The target is an HTH araC/xylS-type domain-containing protein from Sphingobacteriaceae.

Target sequence: MYLSRLYQEQLKEQEAGPDRVLLKKFLAKVDETYTELHEVAAYADMLNISAGHLSELVKAQSGKPAIAHIHERLILEAKRLLFHTDYAIKEIAFQLGFEDASYFNRFFKRLTAYTPAYYRSNFREMYH

Starting nanobody, numbered sequentially along its chain: QVQLQESGGGLVQAGGSLRLSCAASGTTISTDTMGWYRQAPGKQREWVAGINKNGRTGYADFVKGRFTISRDNAKNTVFLQMNSLKPEDTAVYYCNRLGPRIRRGSRPWGKGTQVTVSS

Computed backbone of the complex, before any changes:
């Protein structure tokens, strides 16, 4: 009993290694602040590590660059707003922290292959 | 249920100023992104300005520095300061929430406040 308990506590500590803990903190910060902070450096500052270290850690632990997690969260929310609301594209860009709608349109198209307006029209039409 | 009440509209000469207020009752709006909209007769309602919970603001292109959105969370109120008004700004002005939250049914709109700018 005593030795088995110690062994299981060692396994818990190994499971929550420092690099994995930092990845989880990064992902939580992205989920909290992605509409305000679009750059890896801002997240690195909040976590008190360099942007280079954060980028290497996130890629090693998740298989994706840190910037990809941020962009995917933005795109997920953009798609949700386009599907579920009648907000103008300029409004959505503002809500997601983009300085202007032109950049948001190019960003969305680069990541999804569609403009926001085209995506909204075609996705809603498919589902009635 | 949020009830938003717009006020501060009126008749003003071109070049004049007005300050609109949007007071919320029945809930707190201090953590919400809020916006102003306008609708002229026969036209679609269009976004004018927005302000998020942290005070970051955004504006439609036609505003061009003439309007300023602000908030006073202690008064549960959002404002739109409108300067250098033009006849093209004539419309009913509304406030409402923006944000990712989906609500049952459509977003409720208040009665709005009429702004009329004479040439």
């Amino acid at each position: 009993m005593y030795l088995s308990r110690l062994y299981q506590e060692q396994l818990k500590e190994q499971e929550a290694g420092p690099d994995r803990v930092l990845l989880k903190k990064f992902l939580a910060k992205v989920d909290e602040t992605y509409t305000e902070l679009h750059e890896v450096a801002a997240y690195a500052d909040m976590l008190n590590i360099s942007a280079g270290h954060l980028s290497e850690l996130v890629k090693a632990q998740s298989g994706k660059p840190a910037i990809a997690h941020i962009h995917e969260r933005l795109i997920l929310e953009a798609k949700r707003l386009l599907f579920h609301t009648d907000y103008a594209i300029k409004e959505i860009a503002f809500q997601l922290g983009f300085e202007d709608a032109s950049y948001f349109n190019r960003f969305f198209k680069r990541l999804t292959a569609y403009t926001p307006a085209y995506y909204r029209s075609n996705f809603r039409e498919m589902y009635h | 249920q949020v009830q938003l009440q717009e006020s501060g509209g009126g008749l003003v000469q071109a070049g004049g100023s007005l300050r609109l207020s949007c007071a919320a009752s029945g809930t707190t709006i201090s953590t919400d992104t809020m916006g102003w909209y306008r609708q002229a007769p026969g036209k679609q309602r269009e976004w004018v300005a927005g302000i998020n919970k942290n005070g970051r603001t955004g504006y439609a292109d036609f505003v061009k520095g003439r309007f300023t959105i602000s908030r006073d969370n202690a008064k549960n109120t959002v404002f739109l300061q409108m300067n250098s008004l033009k006849p093209e700004d004539t419309a009913v002005y509304y406030c409402n929430r923006l944000g990712p939250r989906i609500r049952r049914g459509s977003r409720p709109w208040g009665k709005g406040t009429q702004v009329t700018v004479s040439s």

All structures and outcomes here are computed predictions, and none has been measured in an experiment.

What is the predicted effect on binding of changing the nanobody's Gly58 to Ala, Gly99 to Leu and Pro100 to Thr? Strongly negative. In the starting CDR3 loop, the Gly99 backbone hydrogen-bonds to target Tyr87 and Gln95, while Pro100 rests on target Glu77 and bonds through its backbone to target Arg80. The mutant cannot be placed reliably. Reshaping this stretch may disturb those bonds, though Ala58 could also contribute.

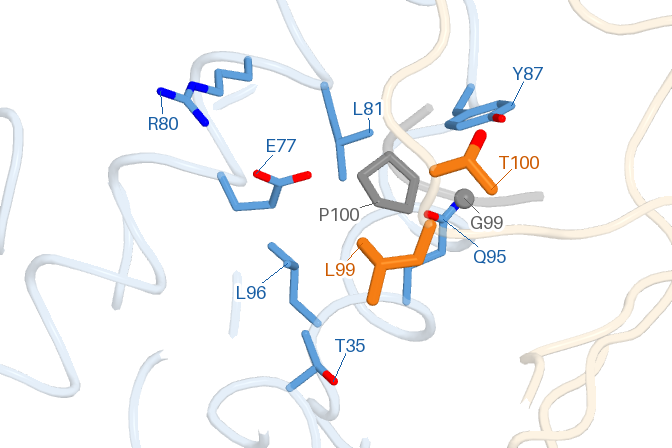
Gly99 to Leu and Pro100 to Thr near target Glu77, Arg80, Tyr87 and Gln95, with old side chains gray, new ones orange and target residues blue. Dashes in these pictures mark polar contacts in a single prediction; a bond that most other predictions lack is treated as absent in the text.

If we instead change Thr33 to Ser, Ile102 to Gly and Gly105 to Asp, do we lose affinity? No, we are predicted to gain it. Position 33 in CDR1 gives up its packing against target Phe94, position 102 only grazes the target around His84 before and after, and position 105 still has no lasting partner. These contacts do not explain the gain. All three mutations are carried forward in the best design so far.

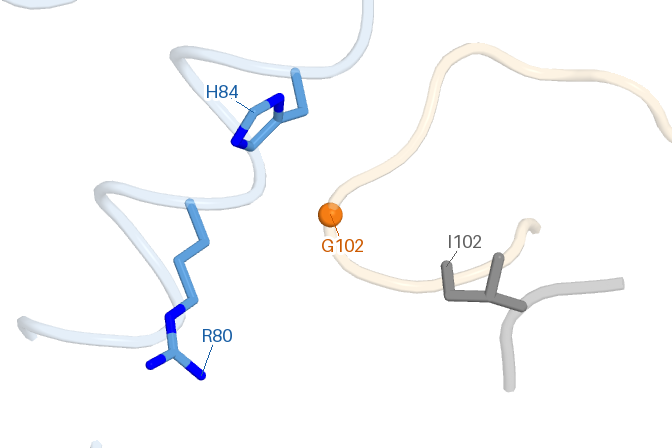
Ile102 to Gly near target Arg80 and His84, with the old binder overlaid on the new pose.

Does changing Ile51 to Arg, Gly58 to Ser and Pro100 to Gln make this binder less effective? Yes, far less, by prediction. Ile51 and Gly58 in CDR2 brush target Phe94, and Pro100 now lightly meets target Leu81 and Tyr87. Polar replacements may suit these largely hydrophobic neighbours poorly, but there is no dependable model of the mutant complex to check.

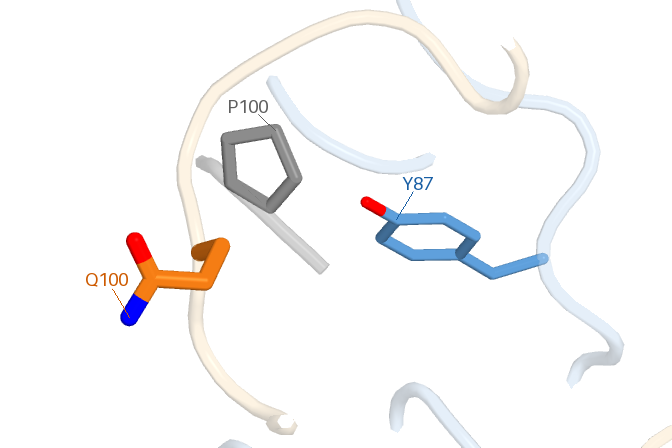
Pro100 to Gln beside target Tyr87, overlaid on the earlier pose.

How do Gly50 to Asn, Gly102 to Thr and Arg104 to Asn affect modelled binding? Very negatively, and no convincing binding arrangement emerges. Neutral asparagine cannot reproduce the salt bridge from Arg104 to target Asp86. Both glycines also lie close to the target, Gly50 by its Phe94 and Gly102 by its Arg80, so added side chains may crowd the interface.

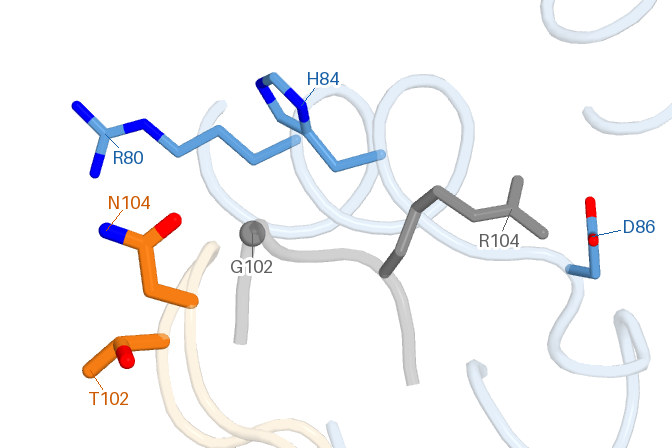
Arg104 to Asn and Gly102 to Thr near target Arg80, His84 and Asp86, overlaid on the earlier pose.

If we change Asp32 to Lys and Arg56 to Thr, does affinity fall? Yes, predicted affinity falls sharply. Binder Asp32 has no stable target contact, whereas Arg56 lies against target Phe94 and Gly97 and hydrogen-bonds to the Phe94 backbone. A short threonine may not reach them, but the mutant's placement is uncertain and the charge reversal at position 32 could matter too.

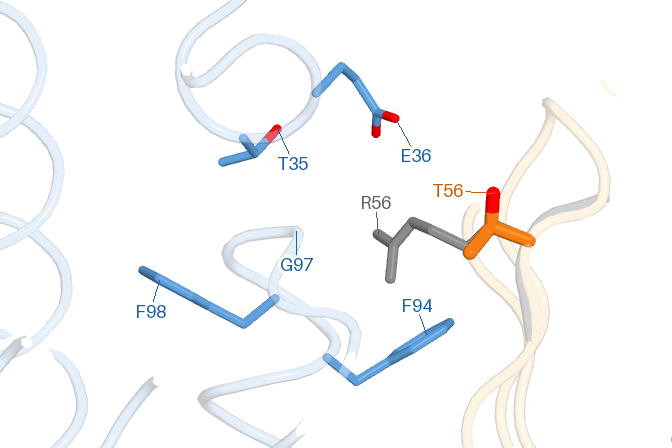
Arg56 to Thr near target Glu36, Phe94 and Gly97, overlaid on the earlier pose.

Do Ile51 to Val and Asn52 to Val weaken the binder? Yes, it is predicted to bind less well. Position 51 skims target Phe94 with either side chain. Position 52 trades a hydrogen bond to target Glu36 for packing on that phenylalanine, which suggests that the new hydrophobic contact does not repay the lost polar one.

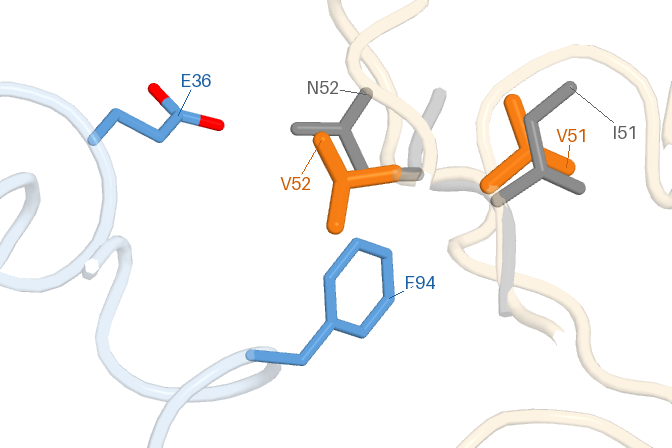
Asn52 to Val and Ile51 to Val beside target Glu36 and Phe94.

What do Gly50 to Met and Gly99 to Leu do to binding? The computed effect is strongly negative. Gly50 lies at the edge of target Phe94, and Gly99 just reaches target Tyr87 and Gln95. Bulky replacements may lack room or restrict the backbone, although the mutant yields no trustworthy pose to show either.

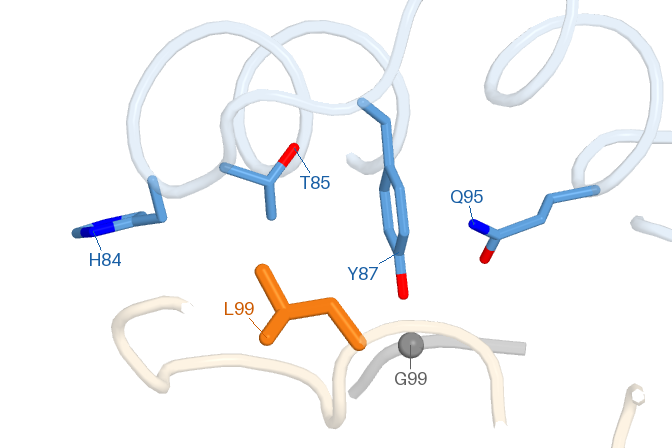
Gly99 to Leu near target His84, Tyr87 and Gln95.

Do we lose affinity by changing Arg56 to Thr, Gly58 to Met and Leu98 to Val? No, modelled affinity rises. Where Gly58 only grazed target Phe94, methionine nestles against target Lys90, Phe94, Glu99, Asp100 and Ala101. Thr56 leaves the arginine's contacts for target Glu99, and Val98 keeps leucine's packing on target Phe94 and Gln95. The binder shifts, bringing its Ser33 and Asn52 onto target Phe94 and losing the hydrogen bond from its Tyr37 to target Glu91.

Methionine's flexible, nonpolar chain plausibly fills space that glycine left empty, but no mutant isolates it. Thr56 also appeared in a losing mutant, so its company seems to matter. This becomes the best design so far.

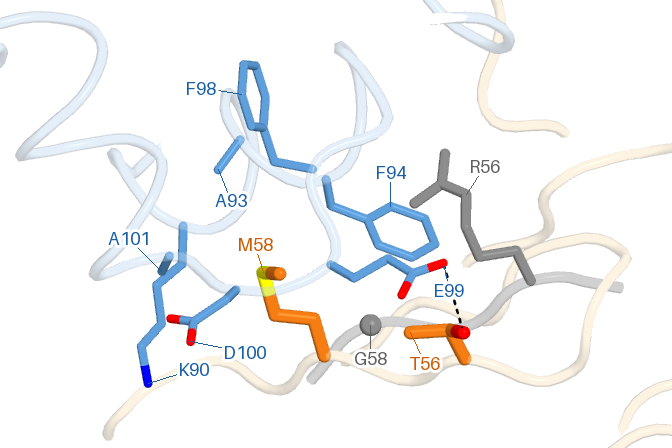
Gly58 to Met and Arg56 to Thr among target Lys90, Phe94, Glu99, Asp100 and Ala101.

Is the binder less effective with Thr56 to Arg, Val98 to Leu and Arg104 to Gly? Yes, it is expected to be much less effective. The restored arginine forms a salt bridge with target Glu99, and leucine adds contact with target Glu91. However, the pose moves, binder Ser33 and Asn52 come off target Phe94, and Gly104 loses the arginine's packing on target His84. These losses may outweigh the attractive new contacts.

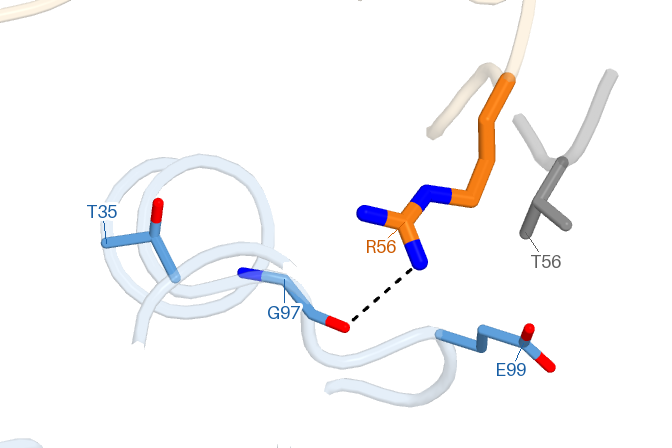
Thr56 to Arg near target Thr35, Gly97 and Glu99.

What is the effect of Ile51 to Val, Met58 to Gln and Arg101 to Thr? Predicted binding is far weaker. Positions 51 and 101 make only glancing contacts before and after. Gln58 stays on target Phe94 and hydrogen-bonds to the backbone of target Phe98 and Glu99, but gives up methionine's broader packing. This patch may therefore prefer a nonpolar side chain to a polar one of similar length.

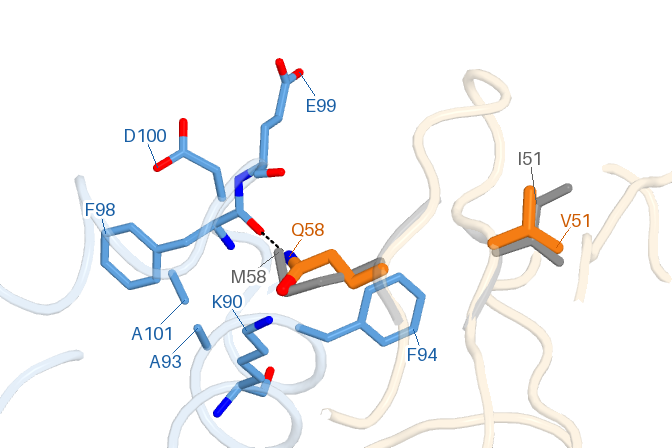
Met58 to Gln and Ile51 to Val near target Lys90, Phe94, Phe98 and Glu99.

If we change Gly99 to Pro and Arg103 to Ser, do we sacrifice affinity? No, the prediction is a gain. Gly99 has no steady partner by this stage, whereas proline sits against target Tyr87 and Gln95. Position 103 exchanges a faint touch on target Tyr87 for a backbone hydrogen bond to target Arg80. Nearby, binder Arg101 settles onto target Tyr34 and Thr35, and binder Asp105 hydrogen-bonds to target Tyr87.

Proline may hold CDR3 in a useful shape, which the leucine in earlier mutants might not, though Ser103 could share the credit. Both mutations join the best design so far.

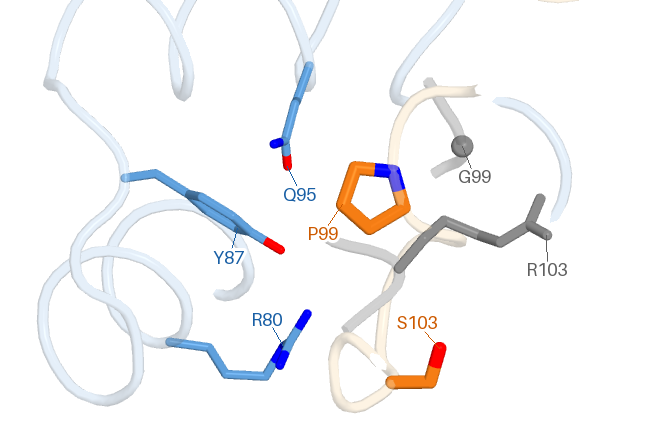
Gly99 to Pro and Arg103 to Ser beside target Arg80, Tyr87 and Gln95.

Do Gly50 to Val, Ile51 to Val and Asp105 to Asn impair binding? Yes, severely in the model, which finds no reliable fit. Positions 50 and 51 border target Phe94, and Asp105 both touches and hydrogen-bonds to target Tyr87. Crowding at position 50 would fit the earlier asparagine and methionine results there, but neutralizing Asp105 is another possible cause.

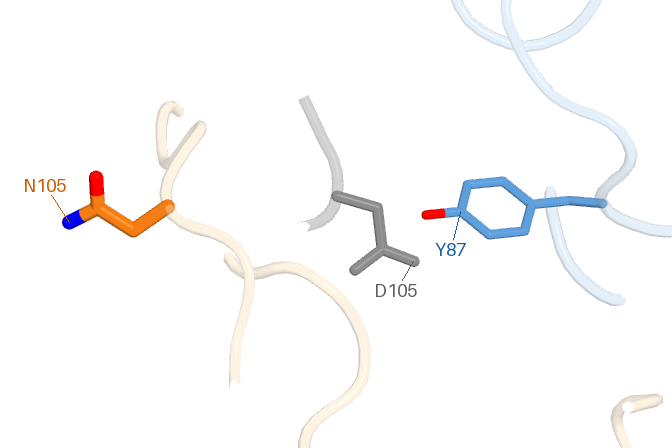
Asp105 to Asn beside target Tyr87, overlaid on the earlier pose.

How does binding respond to Ile51 to Phe, Tyr59 to Arg and Asp105 to Gly? Very poorly, by prediction. Phe51 still only brushes target Phe94, and position 59 keeps its backbone hydrogen bond to target Lys90. Gly105 loses the hold on target Tyr87, a plausible cost. Some packing also disappears elsewhere, including binder Ser33 on target Phe94 and binder Met58 on target Glu99.

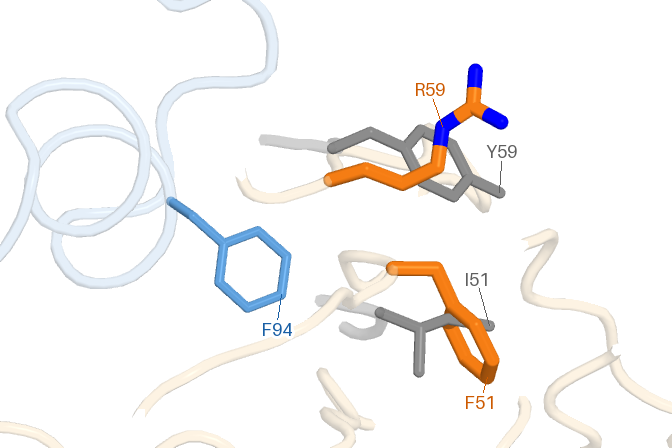
Tyr59 to Arg and Ile51 to Phe with target Phe94.

Would Ile51 to Phe, Asn52 to Ser and Arg101 to Ser cost us affinity? No, computed affinity stays about the same. Positions 51 and 52 meet target Phe94 much as before. Arg101 had hydrogen-bonded to the backbone of target Asp31 and Glu32; serine instead bonds to target Tyr34 and leans on target Glu77, perhaps an even exchange. With no clear gain, these mutations are not kept.

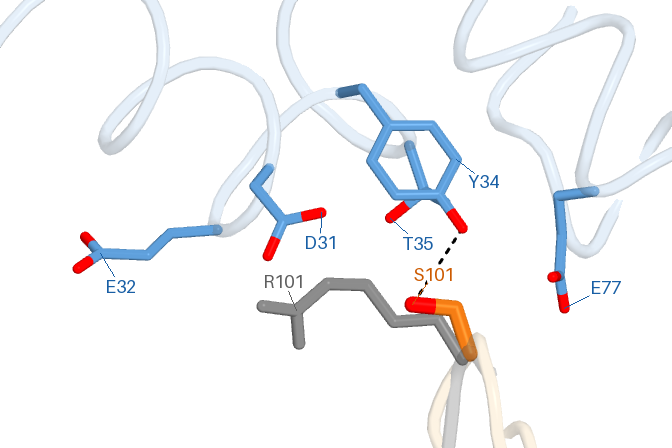
Arg101 to Ser among target Asp31, Glu32, Tyr34, Thr35 and Glu77.

Do Lys53 to Met and Asp105 to Asn leave the binder less effective? Yes, predicted binding drops steeply. Lys53's salt bridge to target Glu36 and Asp105's hydrogen bond to target Tyr87 both vanish, and neither replacement finds a lasting partner. Binder Arg101 also lets go of target Asp31 and Glu32. Either charge may matter: lysine complements an acidic patch, and a carboxylate generally accepts a hydrogen bond from tyrosine more strongly than an amide does.

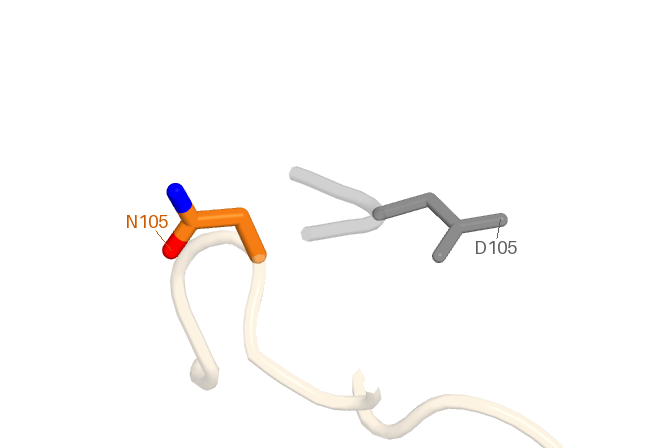
Asp105 to Asn, with the old binder overlaid on the new pose and no target residue near enough to draw.

What is the expected effect on binding of Asn52 to Asp, Tyr59 to Val and Ser103 to Glu? Strongly negative. Asn52 rests on target Phe94, while Tyr59 and Ser103 bond through their backbones to target Lys90 and Arg80, respectively. The mutant has no credible pose. Its added negative charges may be repelled by target acids such as Glu36 and Glu77.

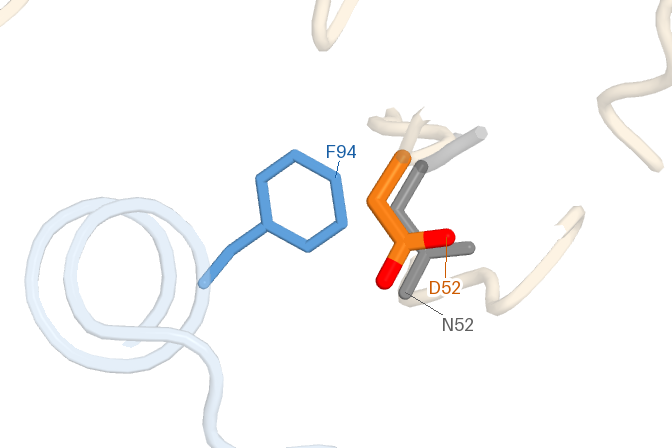
Asn52 to Asp beside target Phe94, overlaid on the earlier pose.

The best design overall combines Thr33 to Ser, Arg56 to Thr, Gly58 to Met, Leu98 to Val, Gly99 to Pro, Ile102 to Gly, Arg103 to Ser and Gly105 to Asp. It is predicted to bind far better than the starting nanobody, with a confidently modelled interface.

Final sequence: QVQLQESGGGLVQAGGSLRLSCAASGTTISTDSMGWYRQAPGKQREWVAGINKNGTTMYADFVKGRFTISRDNAKNTVFLQMNSLKPEDTAVYYCNRVPPRGSRDSRPWGKGTQVTVSS

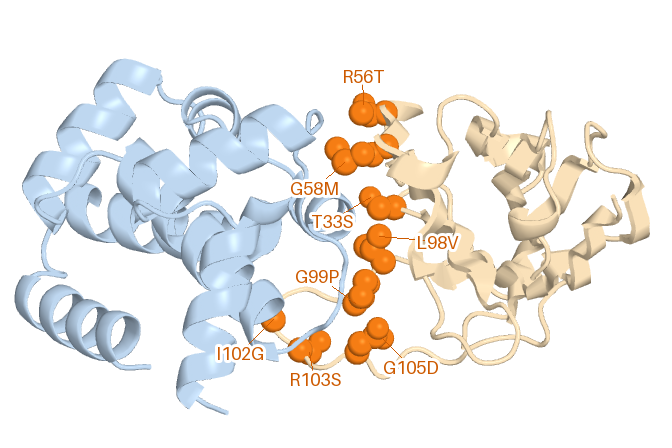
The whole final complex, with the target pale blue, the binder pale orange and side chains that differ from the start as orange spheres.

The predictions favor a binder that surrounds target Phe94, using Trp47, a long nonpolar Met58 and compact side chains at positions 33, 52 and 98, with Thr56 alongside on target Glu99. In CDR3, they favor Pro99 against target Tyr87 and Gln95, Asp105 bonding to that tyrosine, and small residues at 102 and 103 whose backbones reach target Glu77 and Arg80. Complementary charges complete the interface, pairing binder Lys53 with target Glu36 and binder Asp61 with target Lys90. Binder positions 51, 52 and 101 tolerate some change.

The predictions disfavor mutants that enlarge binder Gly50, put a polar residue at 58 or leucine at 99, remove the charges at 53 and 105, or add acids at 52 and 103. Because every mutant carries several mutations, each preference at a single position remains an inference.